# Building an interface against the endoribonuclease YbeY

How can a small protein cover a surface that mixes oily side chains, charged groups and exposed backbone? Each asks for a different partner, and burying a polar group without one costs energy. Here that surface belongs to the endoribonuclease YbeY from Anaerolineaceae.

Target sequence: MIYFFVDEAYEALVRKEPLIRAAEETLRVENHSDSDVTISIQNDEALKSLNAQFMGTEAPTDVLSFTMDFFDPETERQYLGDILISYERAEEQAQTAGHSTENELILLIVHGILHLVGYDHGTEEEKSKMWKTQSEILKQLGCEIKRLPE

Starting minibinder, 82 residues: MLKIKFETVSPLKDENGKEIADIIKYVFDDGSVLELTLFKEDPNRIILRFEMPDSEDDRLIYRRLIAAIFKELGIGLKVYKR

Here is the predicted structure of the unmutated complex.
């Protein structure tokens, strides 16, 4: 199940359905359809505060992914973790890249879930595998992304 | 922001009395309770029981507290920037 939250400031700017579908498709591709994730769209100050608390860096960031991976006996499902996104960073990055803010949010959600299921990009092999899977999912979603992966 | 009022630790034992896990119980200042079961021979196996808040928004608050607890305990938490 996708638990999805949007800060009040962005509720009128964010369509939940395409973002939830992107998260569900990513989980399905990775054989995690029965797993739970929380996605939260927030402001720069929220992400900056969490970046300082958890990463030791007092700076804005576009996405933070918290891998928590525990079993919840109430739902009888695995909880993978939380994905927190700065709307302001996503909007600015989308404008620079020349695609919609919604497509940028989809990208960050797909990327964040891949981290939650165990992908990383610390080696060239890991990076190649993660970017390939990410690109395939984005293509299936019809999501046009105009920037190169970092 | 919810604060931990106190915590307790107790063993989980199998049928032979062997300690197989630690049960950590957190009680928050609003009276809610978080319980973690941490298995000794499988440190990646974590069971969480939570006395549910009244709304989905309360769940988000408690999940952030869970992440902070995981970090403090040095268990299961990885945090990724892009």
């Amino acid at each position: 199940m996708i638990y999805f939250f949007v800060d009040e400031a962005y509720e009128a700017l964010v369509r939940k359905e395409p973002l939830i579908r992107a998260a569900e498709e990513t989980l399905r591709v990775e054989n995690h359809s029965d797993s739970d994730v929380t996605i939260s769209i927030q402001n720069d100050e929220a992400l900056k505060s969490l970046n300082a608390q958890f990463m030791g860096t007092e700076a804005p960031t576009d996405v933070l992914s918290f891998t928590m991976d525990f079993f919840d006996p109430e739902t009888e499902r695995q909880y993978l973790g939380d994905i927190l996104i700065s709307y302001e960073r996503a909007e600015e990055q989308a404008q620079t890249a020349g695609h919609s803010t919604e497509n940028e949010l989809i990208l960050l959600i797909v990327h964040g879930i891949l981290h939650l299921v165990g992908y990383d990009h610390g080696t060239e092999e890991e990076k190649s595998k993660m970017w390939k899977t990410q690109s395939e999912i984005l293509k299936q979603l019809g999501c046009e992304i105009k920037r190169l992966p970092e | 922001m919810l604060k931990i009022k106190f915590e307790t630790v107790s063993p989980l034992k199998d049928e032979n009395g062997k300690e197989i896990a630690d049960i950590i119980k957190y009680v928050f200042d609003d009276g809610s309770v978080l319980e973690l079961t941490l298995f000794k021979e499988d440190p990646n196996r974590i069971i969480l029981r939570f006395e549910m808040p009244d709304s989905e928004d309360d769940r988000l608050i408690y999940r952030r507290l869970i992440a902070a607890i995981f970090k403090e305990l040095g268990i299961g938490l990885k945090v990724y920037k892009r």

The binder starts with strands 4 and 5 hydrogen-bonded to the target's backbone and helix 1 against a largely hydrophobic patch. Each design modifies the incumbent, the best binder so far, and is compared with it. All structures and changes in binding are computed predictions, unconfirmed by measurement.

## 1. G76S

G76S is predicted to impair recognition of the target. True?

Result: True, predicted recognition suffers, and glycine stays.

The binder's loop residue Gly76 grazes target Thr67. Serine makes no steady contact, and neighbouring binder Leu77 loses its packing on target Phe66. The loop may need glycine's backbone freedom to seat that leucine.

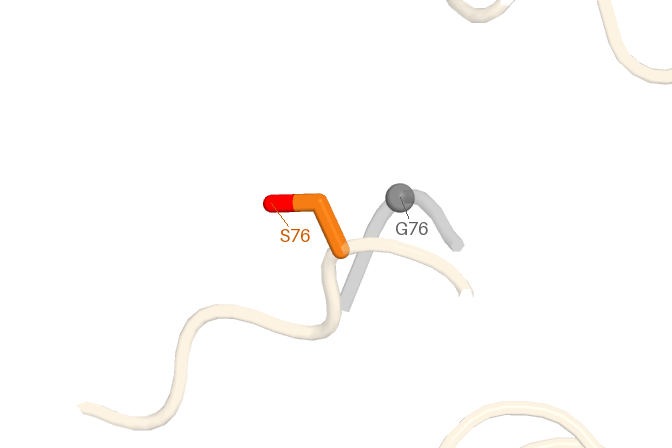
G76S, with no target residue near enough to draw; throughout the close-ups, old side chains are gray, new ones orange and target residues blue. The close-ups each come from a single predicted structure, whose polar contacts are dashed; the text goes by what most predictions agree on, which may be fewer bonds.

## 2. R63S

What is the impact of R63S on predicted binding strength?

Result: Predicted strength increases, making this the incumbent.

In helix 1, Arg63 hydrogen-bonds to target Tyr79 and packs against it and Asp82. Serine only brushes these residues and Met68. Lost contacts do not explain a gain, though a small side chain may be cheaper to accommodate than a long, flexible one.

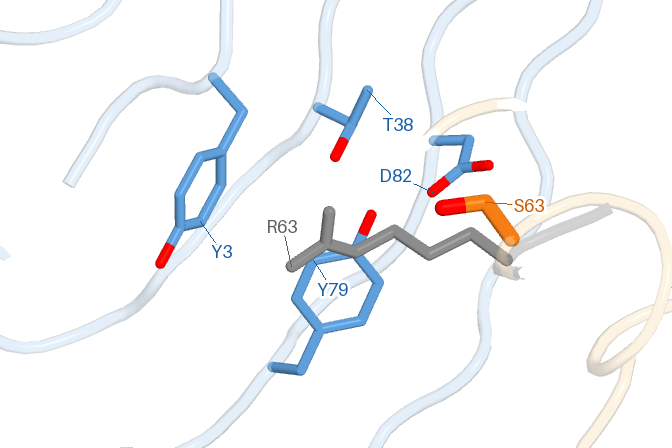
R63S with target Tyr3, Thr38, Tyr79 and Asp82.

## 3. F70Y

Would F70Y count as affinity-maturing in the model?

Result: No, predicted affinity stays about flat, and phenylalanine remains.

The binder's Phe70, in helix 1, packs on target Met68 and the target's own Phe70. Tyrosine keeps the methionine contact and hydrogen-bonds to its backbone, but gives up the aromatic partner. Gain and loss plausibly cancel.

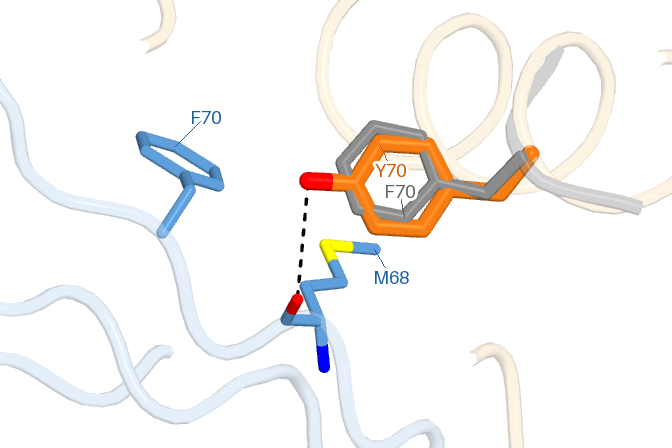
F70Y with target Met68 and Phe70.

## 4. I46W/I47W/R64T/V79T

Does I46W/I47W/R64T/V79T tighten or loosen the modelled complex?

Result: It loosens the modelled complex greatly and is discarded.

No reliable binding arrangement emerges. In the incumbent, strand 4's Ile46 and Ile47 cover target Phe70, Phe71 and Pro73, binder Arg64 skims the hydrophobic patch, and strand 5's Val79 rests on target Phe54, Met55 and Phe66. Bulky tryptophans or a hydroxyl among oily neighbours could be responsible, but their effects cannot be separated.

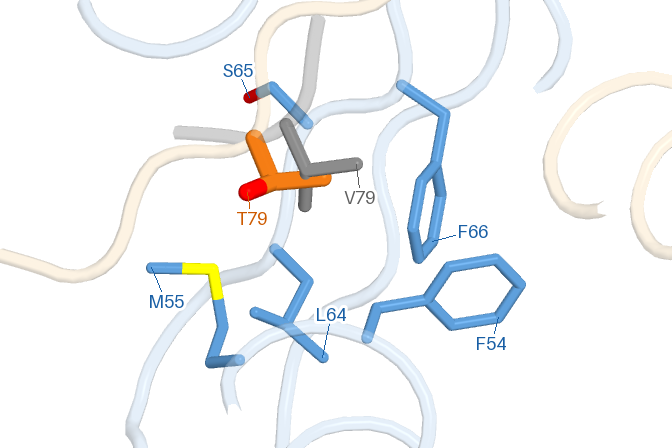
V79T with target Phe54, Met55, Leu64, Ser65 and Phe66.

## 5. L48Y/L60V/K78Q/Y80L

Is L48Y/L60V/K78Q/Y80L expected to weaken binding?

Result: Yes, predicted binding weakens sharply, so the incumbent stands.

The model cannot place this binder with confidence. Previously, binder Leu48 and Leu60 pack on target Phe70 and Phe5, respectively. On strand 5, Lys78 forms a salt bridge with target Asp120, while Tyr80 lies against Ser65, His115 and Asp120. Losing that charge and ring may contribute.

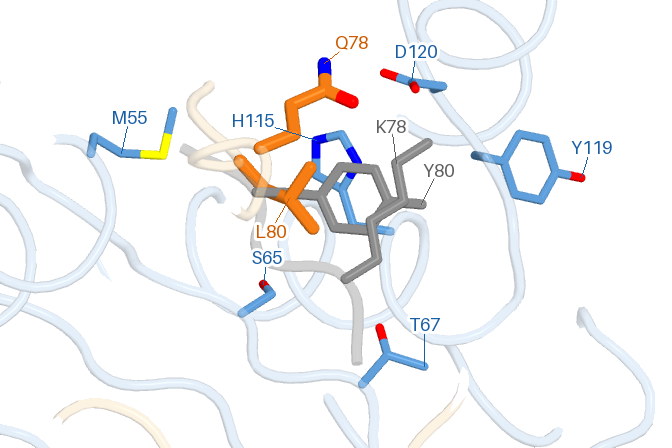
Y80L/K78Q with target Met55, Ser65, Thr67, His115, Tyr119 and Asp120.

## 6. E56Y/F70L/K71L/R82A

E56Y/F70L/K71L/R82A would impair recognition in the model. True?

Result: True, modelled recognition is severely impaired, and nothing is kept.

Binder Ala82, at the chain's end, cannot reproduce arginine's salt bridge to target Asp62, and the backbone hydrogen bond to His121 goes too. In helix 1, Leu71 loses lysine's hydrogen bond to target Gln53, and Leu70 misses target Phe70. Binder Tyr56 finds no steady partner, while Ile66 and Lys81 lose packing. The damage probably has several sources.

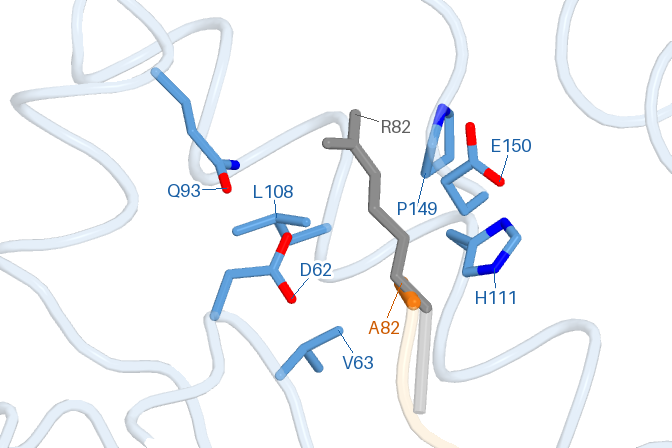
R82A with target Asp62, Val63, Gln93, Leu108, His111, Pro149 and Glu150.

## 7. I47W/R59A/A67M/F70L

How does I47W/R59A/A67M/F70L affect computed binding strength?

Result: Computed strength falls steeply, and the design is dropped.

Its placement is uncertain. Besides enlarging Ile47, it trims helix residues Arg59 and Phe70, which meet target Tyr3 and the Met68/Phe70 pair. It also puts methionine where binder Ala67 sits against target Phe54 and Met68. Crowding and lost packing are both possible.

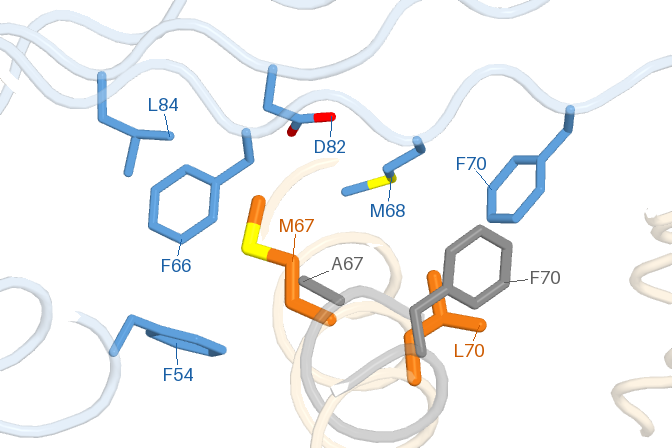
A67M/F70L with target Phe54, Phe66, Met68, Phe70, Asp82 and Leu84.

## 8. N44S/I46R/R49Y/R82K

Is N44S/I46R/R49Y/R82K predicted to mature affinity?

Result: No, it erodes predicted affinity and is set aside.

Binder Arg46 adds hydrogen bonds to the backbone of target Met68 and Asp69, Tyr49 reaches target Glu74, and Ser44 grazes target Asp69 as asparagine did. Binder Lys82 preserves the salt bridge to Asp62 but loses the backbone bond to His121. That loss may matter, though the contacts identify no clear cause.

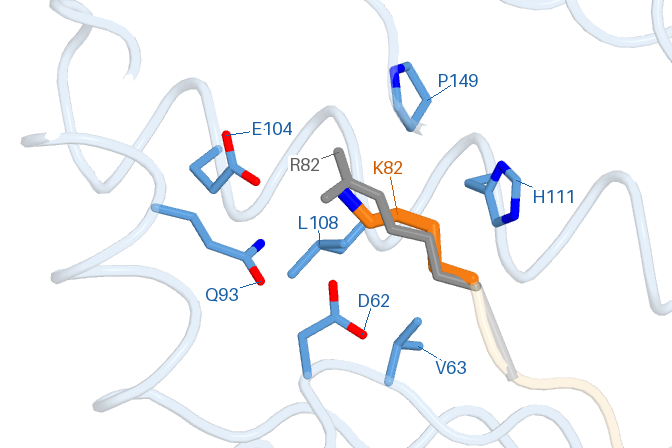
R82K with target Asp62, Val63, Gln93, Glu104, Leu108, His111 and Pro149.

## 9. I46E/I47T/R64K/I66M

In the model, does I46E/I47T/R64K/I66M tighten or loosen the complex?

Result: The modelled complex loosens drastically, leaving the incumbent in place.

No dependable structure of the complex results. Strand 4's isoleucines turn polar beside target Phe70, Phe71 and Pro73, plausibly a poor match. However, binder Ile66, which packs on target Met68 and Phe70, changes too, as does Arg64.

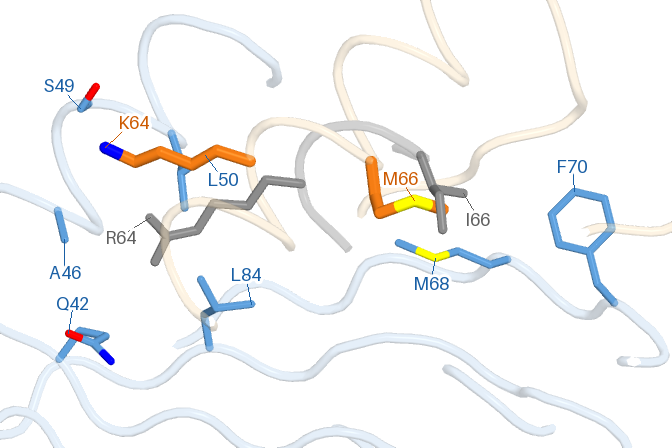
R64K/I66M with target Gln42, Ala46, Ser49, Leu50, Met68, Phe70 and Leu84.

## 10. I46F/S63D/A68V/R82G

Does I46F/S63D/A68V/R82G weaken predicted binding?

Result: Yes, predicted binding is much weaker, and the design is rejected.

The binder again has no trustworthy position. Glycine removes the side chain that pairs with target Asp62, and binder Asp63 could bring like charge near target Asp82. The binder also gains bulk at 46 and 68, beside target Phe70 and Phe54. None of these explanations is isolated.

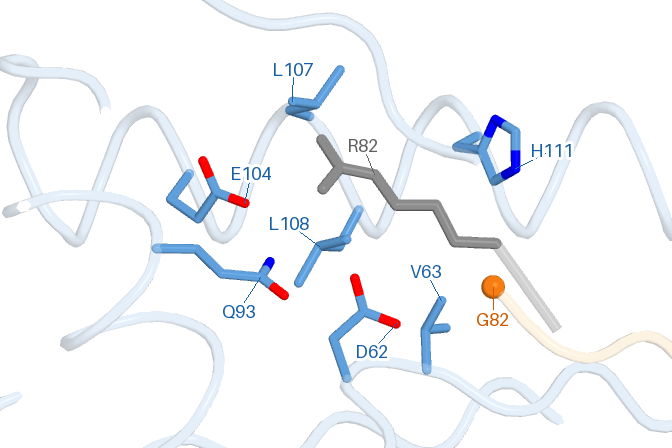
R82G with target Asp62, Val63, Gln93, Glu104, Leu107, Leu108 and His111.

## 11. R64E

R64E is expected to impair recognition. True?

Result: True, predicted recognition declines, and arginine stays.

From helix 1, Arg64 lightly touches target Leu50, Phe54 and Leu84. Glutamate only grazes Leu50. These hydrophobic neighbours probably tolerate arginine's long hydrocarbon stem better than a carboxylate on a shorter one.

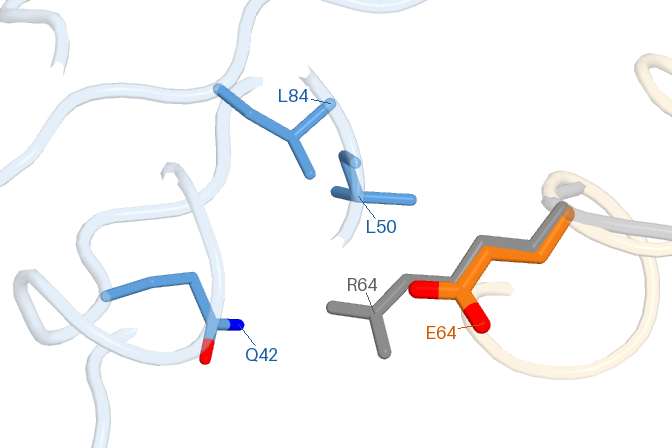
R64E with target Gln42, Leu50 and Leu84.

## 12. R59A

What does R59A do to predicted binding strength?

Result: Predicted strength decreases greatly, so arginine is retained.

Binder Arg59 packs on target Tyr3, whereas alanine meets Phe5 instead. Arginine's reach may help position helix 1, although this modest exchange hardly explains so large a loss.

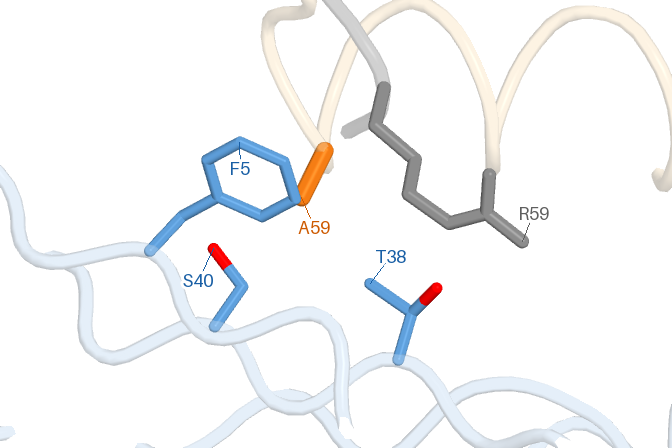
R59A with target Phe5, Thr38 and Ser40, the old binder overlaid on the new pose.

## 13. L48M

Would the model consider L48M affinity-maturing?

Result: No, predicted affinity erodes, and methionine is not adopted.

Like leucine, binder Met48 packs on target Phe70 and bonds to the backbone of Phe71. Yet binder Ile66 loses its contact with target Phe70. The longer side chain may disturb how strand and helix share that ring.

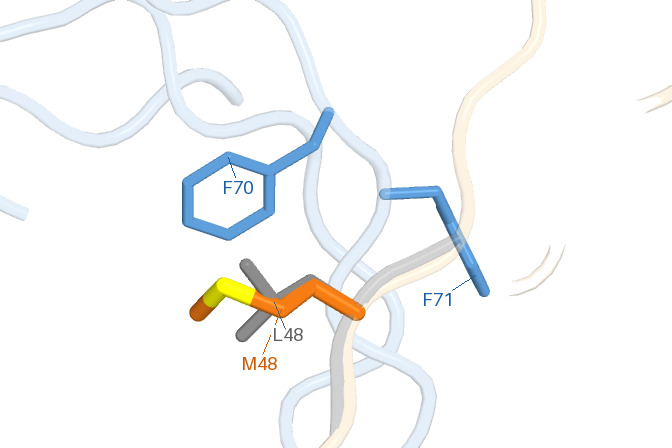
L48M with target Phe70 and Phe71.

## 14. I47M/R59I/S63Y/G76S

Does I47M/R59I/S63Y/G76S tighten or loosen the computed complex?

Result: It loosens the computed complex, and the incumbent remains.

The binder shifts. Its Tyr63 spreads across the target's hydrophobic patch and hydrogen-bonds to Asp82, while Ile59 moves to target Gln42 and Leu84, away from Tyr3. Binder Met47 loses target Phe71, whose backbone now pairs with binder Asn44 rather than Leu48. Binder Ser76 only grazes target Thr67. The new packing apparently fails to repay the rearrangement.

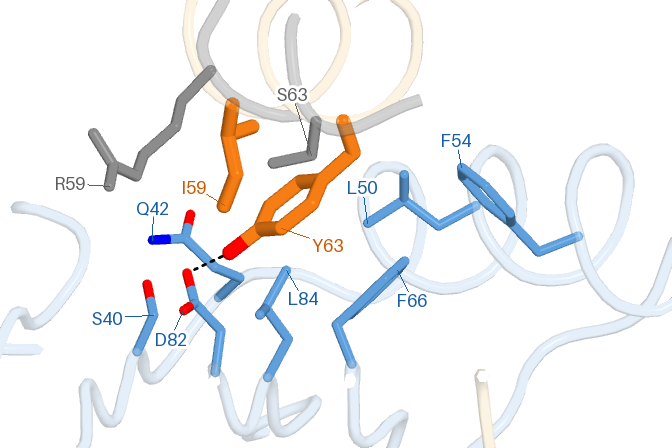
S63Y/R59I with target Ser40, Gln42, Leu50, Phe54, Phe66, Asp82 and Leu84, the old binder overlaid on the new pose.

## 15. V33T/F39Y/L48A/S63R

Is V33T/F39Y/L48A/S63R predicted to weaken binding?

Result: No, predicted binding looks about the same, so the incumbent is kept.

Binder positions 33 and 39, on strand 3, make no steady target contact before or after. Binder Ala48 preserves leucine's contacts, and Arg63 recovers its hydrogen bond to target Tyr79. Since serine outperformed arginine in design 2, another substitution may be compensating.

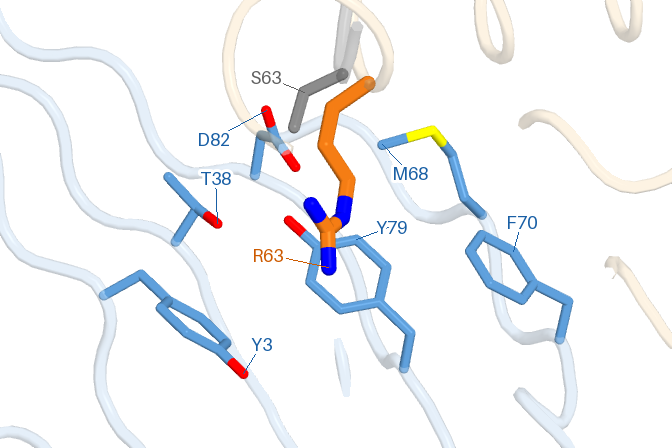
S63R with target Tyr3, Thr38, Met68, Phe70, Tyr79 and Asp82.

## 16. E41D

E41D would impair modelled recognition. True?

Result: Not true; modelled recognition holds roughly steady, and glutamate stays.

Neither acid in this binder loop makes lasting contact with the target, and the charge is conserved. Binder Arg82 gains a backbone hydrogen bond to target His111, without evident benefit.

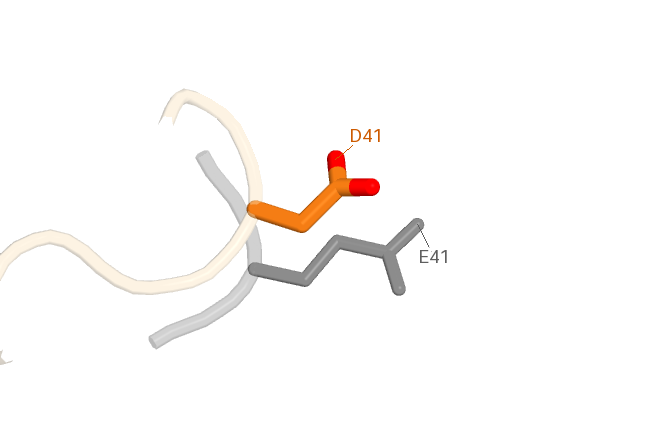
E41D, with no target residue near enough to draw.

## 17. R64L

What impact does R64L have on expected binding strength?

Result: Expected strength increases, and this becomes the incumbent.

Where arginine only skimmed the surface, binder Leu64 packs on target Leu50, Phe66 and Leu84. A helical turn away, binder Leu60 gains target Ser40 and Leu84. Together with R64E, this suggests that the patch prefers uncharged hydrocarbon, which it can bury without stranding a charge.

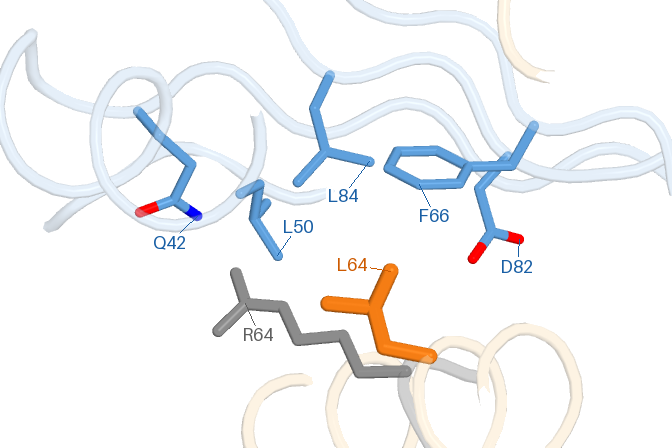
R64L with target Gln42, Leu50, Phe66, Asp82 and Leu84.

## 18. N44K/L48A/R49K/F50M

Is N44K/L48A/R49K/F50M affinity-maturing in the prediction?

Result: Yes, predicted affinity matures, and all four substitutions are kept.

On strand 4, Ala48 preserves the contacts with target Phe70 and Phe71. Binder Lys49 keeps arginine's Pro73 contact and Glu74 salt bridge, and adds packing on Glu74. Binder Lys44 and Met50 brush target Asp69 and Glu74, respectively. Elsewhere, binder Ser63 settles against target Tyr79, while Glu56 leaves target Phe5. The strand may sit more comfortably, but no single substitution can take credit.

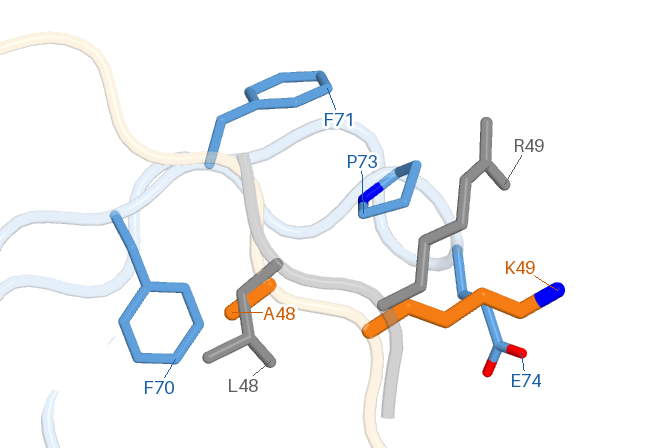
L48A/R49K with target Phe70, Phe71, Pro73 and Glu74.

## What does this target want?

Design 18 is the overall best, predicted to bind far better than the start, with a confidently modelled interface. It carries N44K/L48A/R49K/F50M/R63S/R64L.

Final sequence: MLKIKFETVSPLKDENGKEIADIIKYVFDDGSVLELTLFKEDPKRIIAKMEMPDSEDDRLIYSLLIAAIFKELGIGLKVYKR

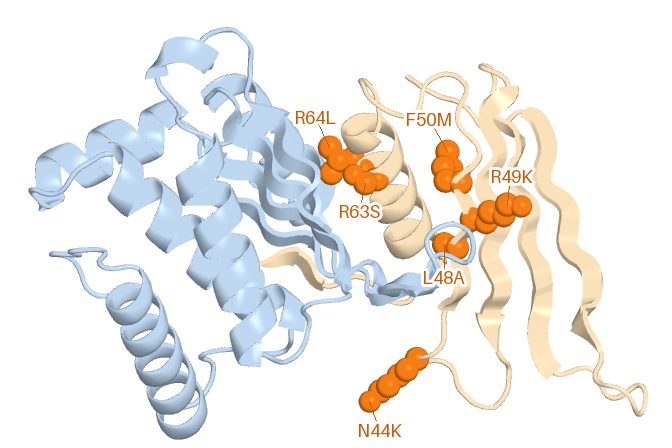
The final complex, with the target pale blue, the binder pale orange and side chains that differ from the start as orange spheres.

The predictions favor backbone pairing on both sides of the helix: binder positions 46 and 48 with target Phe71, and 78 and 80 with target Thr67 and Ser65. The best design keeps hydrophobic Ile46, Ile47 and Val79 and aromatic Tyr80 on these strands, although their side chains were tested only in groups. Alanine suffices at 48, and Lys49 complements target Glu74.

On helix 1, the clearest predicted preferences are leucine at 64 for target Leu50, Phe66 and Leu84, serine at 63 beside target Tyr79 and Asp82, and arginine at 59 against target Tyr3. Binder Leu60, Ile66, Ala67 and an aromatic ring at 70 complete the packing. Beyond the helix, Gly76 appears to help seat Leu77, and terminal Arg82 pairs with target Asp62.

The predictions argue against glutamate at binder position 64, alanine at 59, methionine at 48 and serine at 76. More tentatively, since the evidence comes from combined substitutions, they discourage bulky or polar replacements at 46 and 47 and any replacement of Arg82.